Interviewer: The target is a META domain-containing protein from Acinetobacter ursingii, possibly just one domain of it: MLYQQHWVATEINGFQVESSEKTPQIQFDSSSKRFSGSDGCNQIMGSFNTTDDHLSFGQIASTKMMCPDANSLTATQYQQALAKVTSYRASSQLLVLFDQNGQTLIAFKKADT

The starting design is a 73-residue minibinder: QKFFSEEEIRETAEEVIENFQDYFRKRPDEPYFYVEVTDPKDPDDPYEYYLRMYFRLDENGELVFVRYKNFKQ

Computed backbone of the complex, before any changes:
């Protein structure tokens, strides 16, 4: 359920993220072990590893566009949260990423097709 | 202090070319692009050490890696 889905962020560190074209998004490719998406300001990509419910992100490559302050803040919080991820839970409609203490870092919903 | 090997840089450049091609093609007015690559060893300061990798679109619209620079903030 993690793969073949386009995920749109709804919460970062317990705070709601406004839905817009600049909302953080992520997609995972199982064959390449690569993720791609947006942090709400810039396009990002990188590698990930997963075993069972564990998930970790490797190095992150990012474009460097200038954005409104609100979008830049969201992008910073999003990338900082990605760096702390150690596990996940995915359903057909919901993806949640957790830190090592089981605290929710980011929640996503399935993107509309 | 070097936190990216030459092999990692080369592999990352191939990844950017493969995955960011469509992103940069939608912005044809920019003559040069760069990406920053971080290794979030400190999640509170993911930009302490980063690699800046420069790319351009060639005359056929294909993304080409130009050079890189290492930075410490």
């Amino acid at each position: 359920m993690l793969y073949q889905q386009h995920w749109v962020a709804t919460e970062i560190n317990g705070f709601q993220v406004e839905s817009s074209e600049k909302t953080p998004q992520i997609q995972f490719d199982s064959s390449s072990k690569r993720f791609s998406g947006s942090d709400g300001c810039n396009q990002i990509m990188g590698s990930f590893n997963t075993t069972d419910d564990h998930l970790s992100f490797g190095q992150i490559a990012s474009t460097k566009m200038m954005c409104p302050d609100a979008n830049s803040l969201t992008a910073t919080q999003y990338q900082q949260a990605l760096a702390k991820v150690t596990s996940y839970r995915a359903s057909s409609q919901l993806l949640v990423l957790f830190d090592q203490n089981g605290q929710t870092l980011i929640a996503f919903k399935k993107a509309d097709t | 202090q070097k936190f990216f090997s030459e092999e990692e840089i080369r592999e990352t450049a191939e990844e950017v070319i493969e995955n960011f091609q469509d992103y940069f093609r939608k912005r044809p007015d920019e003559p040069y692009f760069y990406v920053e690559v971080t290794d979030p060893k400190d999640p509170d300061d993911p930009y302490e050490y980063y690699l800046r990798m420069y790319f351009r679109l060639d005359e056929n619209g294909e993304l080409v890696f130009v050079r890189y620079k290492n930075f410490k903030q």

Where do they meet?

Designer: Mainly along target residues 57 to 65. The binder's first strand pairs with Ile60 and Ser62 there, while its first helix covers the target's Arg34, Gln43, Met45, Thr63 and Met65. A binder loop reaches Ala83 and Lys84 on a target helix. Every structure and outcome here comes from prediction, with nothing measured in an assay.

Interviewer: What does p.Val35Thr/p.Val37Leu do to the binder?

Designer: It ranks lower than the starting design. Val35 lies against the target's Ser62 and Thr63, and Val37 against Ala61. Added polarity or bulk may disturb that fit, but the mutant cannot be placed reliably.

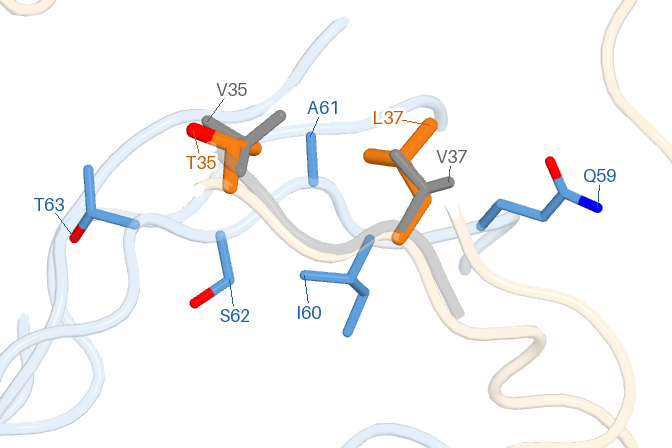
Substitutions p.Val35Thr/p.Val37Leu beside target residues Gln59 to Thr63, with old side chains gray, new ones orange and target residues blue. Throughout, dashed lines are the polar contacts of just the one model drawn; the text counts only contacts that most of the models share.

Interviewer: And p.Thr12Ser/p.Pro40Ile?

Designer: Predicted binding is about the same. In the loop, Ile40 keeps proline's contact with target Ala83 and adds Ile60 and Leu82, while Ser12 loses a faint touch on Gln59. The wider nonpolar contact brings no net gain.

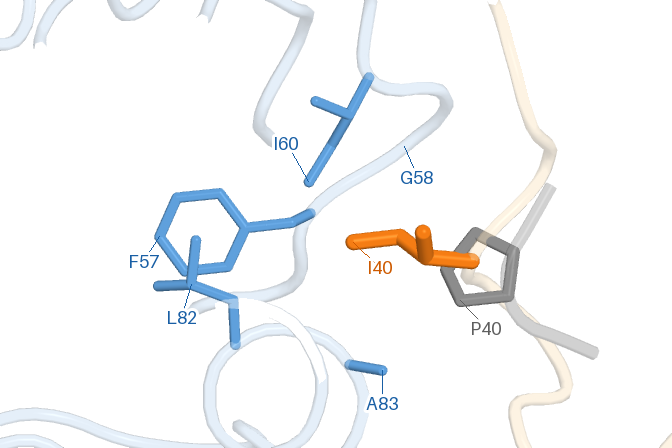
Substitution p.Pro40Ile with target Ile60, Leu82 and Ala83.

Interviewer: What about p.Glu8Asn/p.Arg27Gly/p.Glu36Leu?

Designer: The modelled interaction gets weaker. The binder's Glu8 and Arg27 only graze the target, but Glu36 forms a salt bridge with its Lys64, which leucine cannot do. That is a plausible cause, though the mutant's position is uncertain.

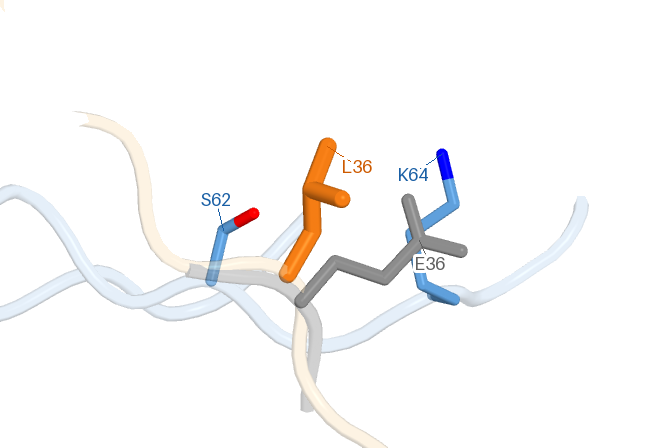
Substitution p.Glu36Leu with target Ser62 and Lys64.

Interviewer: How does p.Glu15Lys/p.Glu36Asp fare?

Designer: It ranks about level. Lysine reverses the charge that pairs with target Arg34, and aspartate shortens the reach toward Lys64. No dependable arrangement emerges, so contacts cannot explain the tie.

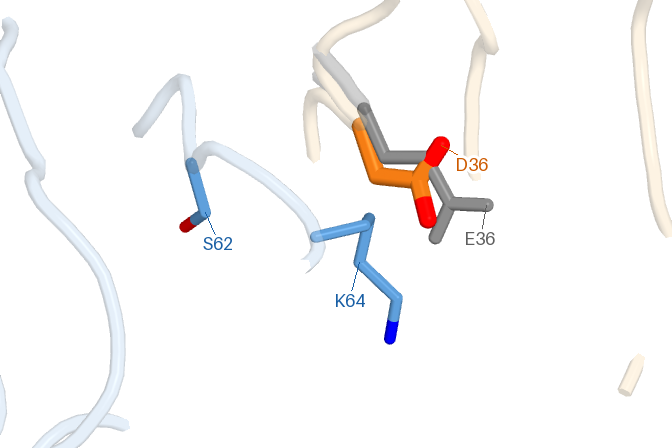
Substitution p.Glu36Asp with target Ser62 and Lys64.

Interviewer: And p.Asn19Ile/p.Pro43Gln?

Designer: The ranking hardly moves. On the helix, Ile19 keeps target Met45 and adds Arg34, while the binder's Gln43 gives up proline's contact with Lys84. The two effects may cancel.

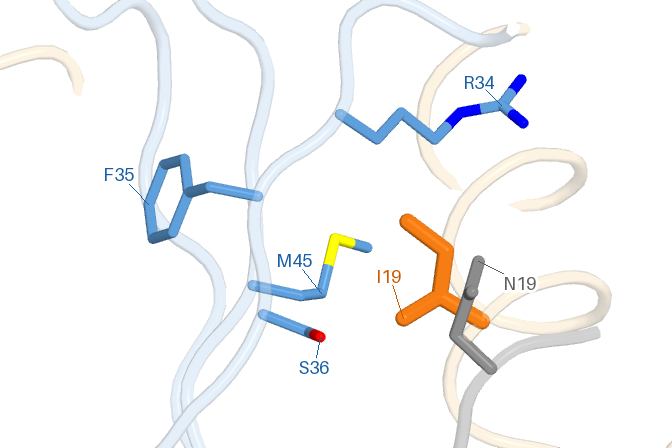
Substitution p.Asn19Ile with target Arg34, Ser36 and Met45.

Interviewer: What happens with p.Tyr23Phe/p.Tyr34Glu?

Designer: Predicted binding is stronger, and this becomes the current lead. Phe23 covers the same target residues, Gln43, Thr63 and Met65, without a hydroxyl. The binder's Glu34 adds a backbone hydrogen bond to Lys64, extending the strand pairing, and brings negative charge near that lysine. Binder Val35 also reaches Ala61. Either substitution could be responsible.

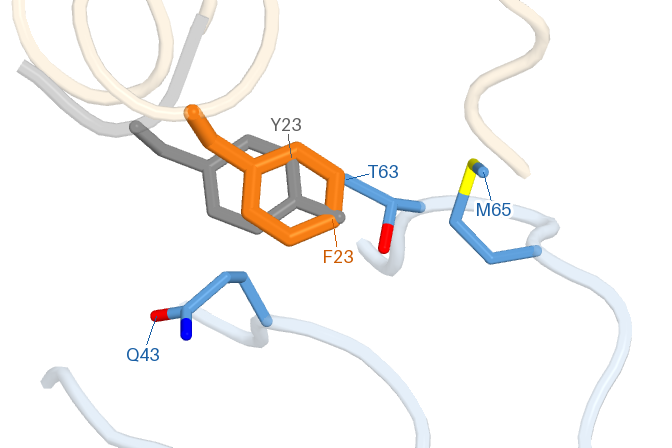
Substitution p.Tyr23Phe with target Gln43, Thr63 and Met65.

Interviewer: Then p.Phe23Gln/p.Glu34Gln/p.Thr38Leu?

Designer: That is inferior to the current lead by the score. It removes the ring over target Thr63 and Met65, neutralizes an acid beside Lys64, and alters the strand residue paired with Ile60. With no trustworthy model of the complex, blame cannot be assigned.

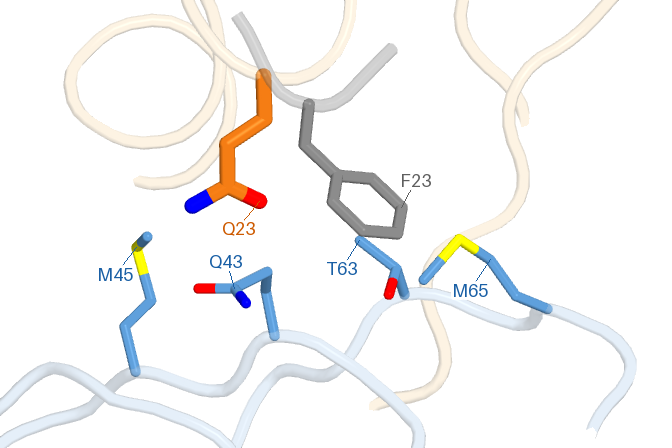
Substitution p.Phe23Gln with target Gln43, Thr63 and Met65.

Interviewer: What about p.Glu18Ala/p.Pro40Ile/p.Tyr47His?

Designer: Predicted binding is essentially unchanged. Ile40 spreads across the target's Phe57, Gly58, Ile60, Leu82 and Ala83, with a backbone hydrogen bond to Gly58. His47 loses tyrosine's light touch on the target helix, and position 18 stays clear of the interface. Again, more contact at position 40 does not lift the design.

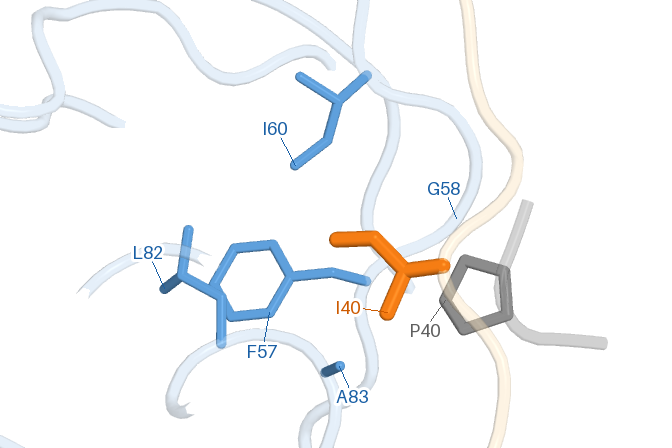
Substitution p.Pro40Ile with target Phe57, Gly58, Ile60, Leu82 and Ala83.

Interviewer: And p.Ser5Thr/p.Thr38Ile?

Designer: This pair is predicted to stabilize the complex, and both substitutions are kept. Ile38 retains the backbone hydrogen bond to target Ile60 and now rests against that residue too, while binder Pro46 meets Ala83. Isoleucine suits both a strand and a nonpolar neighbour, so it is the likelier contributor; Thr5 makes no lasting contact.

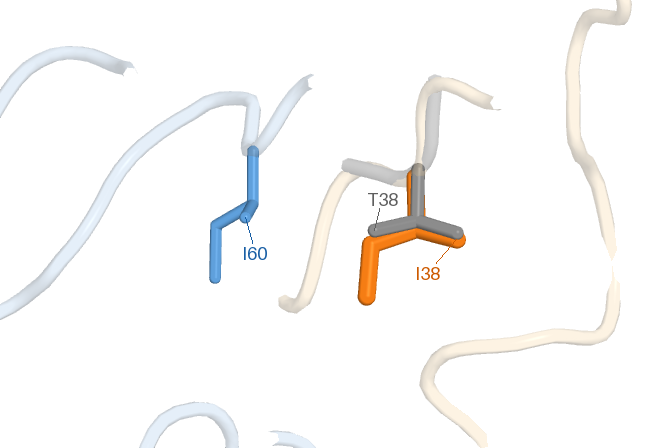
Substitution p.Thr38Ile with target Ile60.

Interviewer: How about p.Pro40Tyr/p.Lys41Ser/p.Asp45Lys?

Designer: It ties with the current lead. Tyr40 gains hydrogen bonds to target Gly58 and Gln79, Ser41 brushes Phe57 and Gly58, and Lys45 stays away. However, binder Ile38 loses its packing on Ile60 and Pro46 leaves Ala83, which may offset the gains.

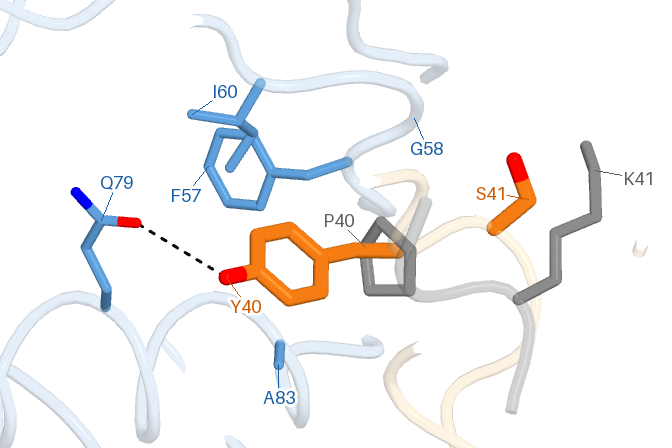
Substitutions p.Pro40Tyr/p.Lys41Ser with target Phe57, Gly58, Ile60, Gln79 and Ala83.

Interviewer: And p.Pro40Tyr/p.Glu59Lys?

Designer: Here predicted binding is weaker. Tyr40 touches target Ile60 and Ala83 as proline does, and the Ile38 and Pro46 packing disappears again, now without those compensating hydrogen bonds. The binder's Lys59 is off the interface, though an indirect effect is possible.

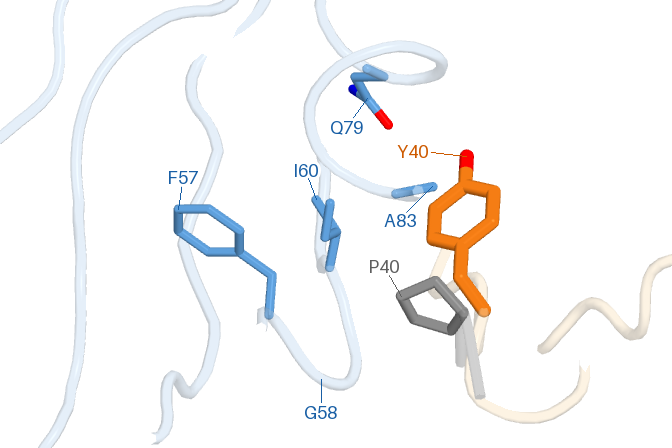
Substitution p.Pro40Tyr with target Ile60, Gln79 and Ala83.

Interviewer: What does p.Glu15Leu/p.Glu30Arg do?

Designer: The modelled interaction holds steady. Leu15 trades the salt bridge with target Arg34 for packing against Arg34 and Met45, suggesting that this charge pair is dispensable. Arg30 merely skims the target's Lys64 and Met65.

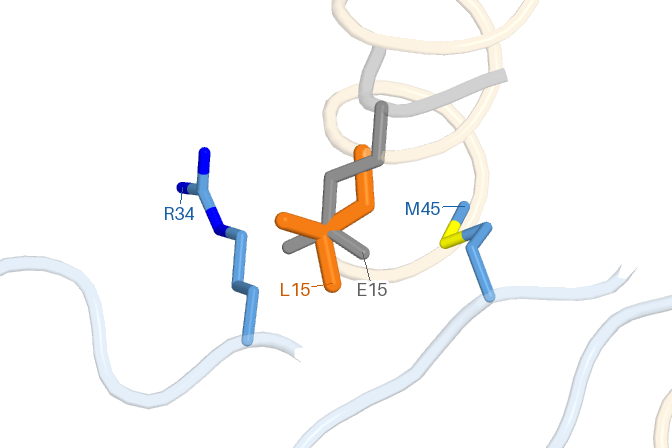
Substitution p.Glu15Leu with target Arg34 and Met45.

Interviewer: And p.Glu15Trp/p.Phe23Tyr/p.Asp39Ser?

Designer: The mutant ranks lower. Trp15 reaches more of the target, including Gly46 and Ala61, and Tyr23 hydrogen-bonds to Thr63. Yet binder Val16 loses Met45, Phe20 loses Gln43 and Ile44, and Ser39 loosens the contact with Gln59. The larger side chains may shift the helix off its seat.

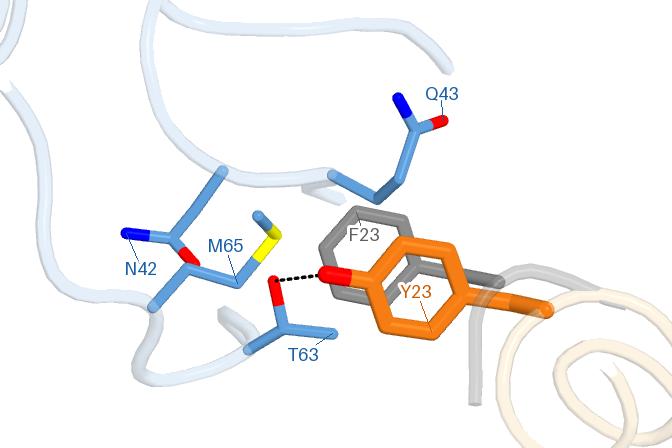
Substitution p.Phe23Tyr with target Gln43, Thr63 and Met65.

Interviewer: What of p.Glu15Asp/p.Tyr47Ser?

Designer: It is predicted to destabilize the complex. Asp15 preserves the salt bridge with target Arg34, but Ser47 no longer brushes Gln79 and Gln80. The binder's Ile38 and Pro46 lose their packing, and its Arg52 approaches the like-charged Lys64. Perhaps the tyrosine helps support that loop.

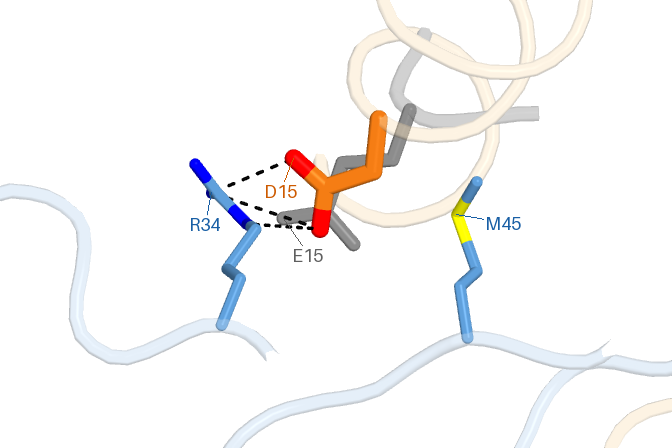
Substitution p.Glu15Asp with target Arg34 and Met45.

Interviewer: How does p.Glu15Leu/p.Asn19Tyr/p.Asp45Lys compare?

Designer: It is superior by the score and becomes the current lead. Tyr19 covers target Ser36 as well as Met45, Leu15 leans on Arg34, and binder Phe20 gains Ala61. Lys45 has no steady partner. Leu15 and Lys45 each appear in earlier ties, which points toward the new ring without isolating it.

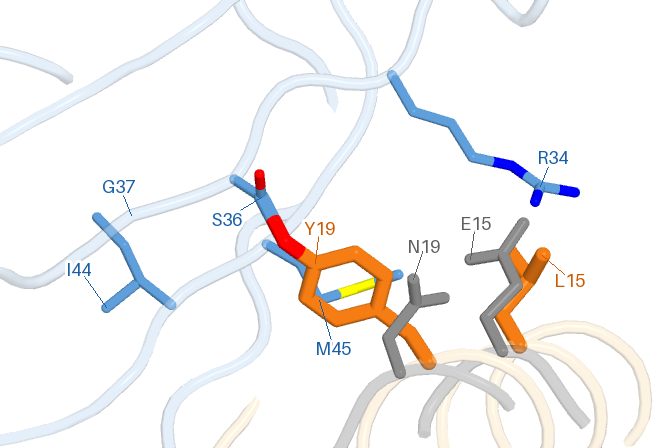
Substitutions p.Asn19Tyr/p.Glu15Leu with target Arg34, Ser36 and Met45.

Interviewer: And p.Phe23Ser/p.Glu30Arg/p.Glu36Val?

Designer: Predicted binding is much weaker. Little Ser23 scarcely reaches the target patch that phenylalanine covers. Val36 keeps the backbone bond to Ser62 but loses the salt bridge to Lys64, and Arg30 makes no firm contact. The lost ring and lost charge probably both matter.

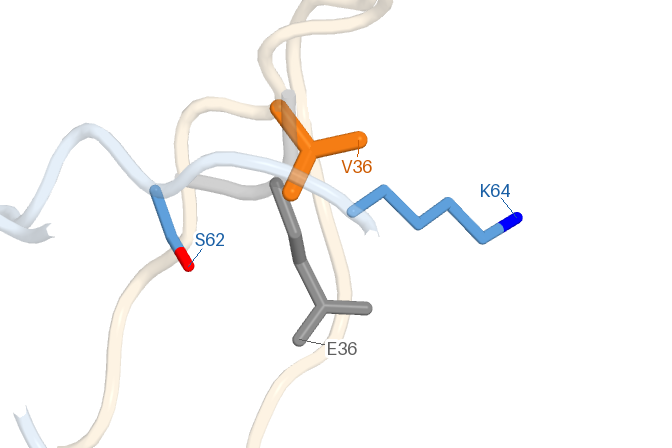
Substitution p.Glu36Val with target Ser62 and Lys64.

Interviewer: What about p.Glu34Arg/p.Glu36Arg?

Designer: It ranks far lower. Both binder arginines sit against the target's positive Lys64, so attraction presumably turns into repulsion. The salt bridge and the backbone bond to Lys64 vanish, as does binder Phe20's contact with Ala61.

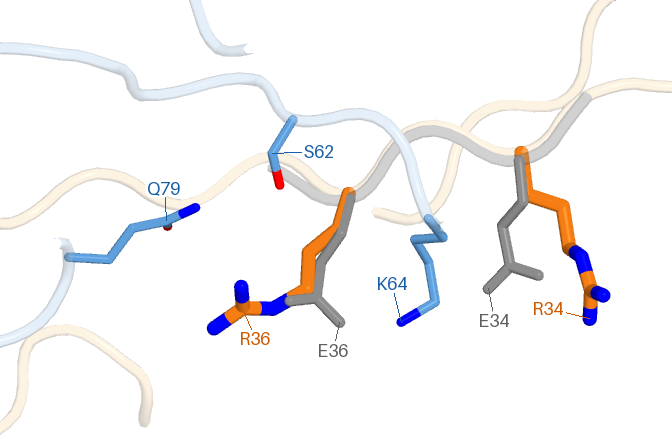
Substitutions p.Glu36Arg/p.Glu34Arg with target Ser62, Lys64 and Gln79.

Interviewer: And p.Tyr19Trp/p.Phe20Tyr/p.Glu30Met?

Designer: The modelled interaction weakens. Trp19 leaves target Ser36 for Arg34, Gly46 and Ala61, keeping Met45. Tyr20 hydrogen-bonds to the backbone of Gln43 and Ala61 but loses Ile44, and Met30 drifts from Met65. Burying a hydroxyl may cost more than those bonds return, although the contacts do not settle it.

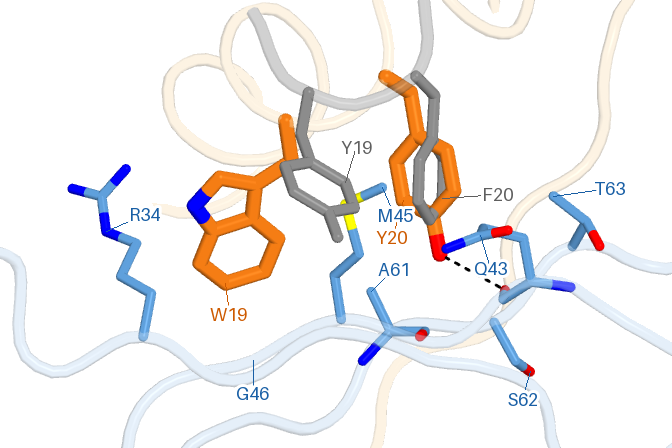
Substitutions p.Phe20Tyr/p.Tyr19Trp with target Arg34, Gln43, Met45, Ala61 and Thr63.

Interviewer: What does p.Arg27His/p.Glu30Arg/p.Tyr50Ile give?

Designer: Stronger predicted binding, so all three are kept. His27 maintains the loop's contact with target Met65, and Arg30 now settles against it too. Ile50, on the binder's second strand, is off the interface. Arg30 also appears in a tie and a loss, so any benefit may depend on its companions.

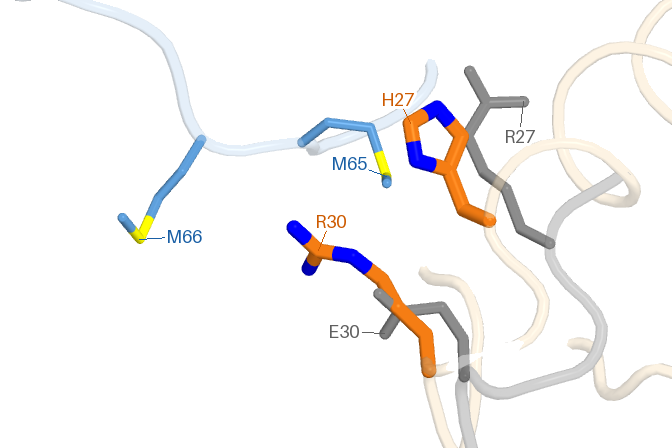
Substitutions p.Arg27His/p.Glu30Arg with target Met65 and Met66.

Interviewer: Which design is best overall?

Designer: That one, which ranks far higher than the start and has a confidently predicted interface: QKFFTEEEIRETAELVIEYFQDFFRKHPDRPYFEVEVIDPKDPDKPYEYILRMYFRLDENGELVFVRYKNFKQ

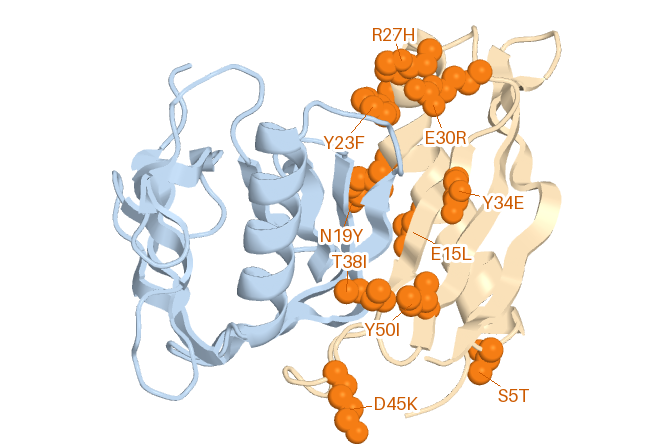
The whole final complex, with the target pale blue, the binder pale orange and side chains that differ from the start as orange spheres.

Interviewer: So what does this target want from a binder?

Designer: The predictions favor a strand whose positions 34, 36 and 38 pair with the backbone of target Lys64, Ser62 and Ile60. They favor glutamates at 34 and 36 beside the lysine, valines at 35 and 37, and isoleucine at 38.

On the binder's helix, they favor phenylalanines at 20, 23 and 24 over the surface around target Gln43, Met45 and Thr63, with Tyr19 and Leu15 extending the cover to Ser36 and Arg34. At the edges, binder His27 and Arg30 meet Met65, and proline suffices at 40 beside Ala83.

They disfavor positive charge at 34 and 36, a nonpolar residue at 36, and small or polar replacements at 23. Mutants with tryptophan at 15 or 19 also rank lower, despite touching more of the target. Since the substitutions come in groups, these preferences remain inferences.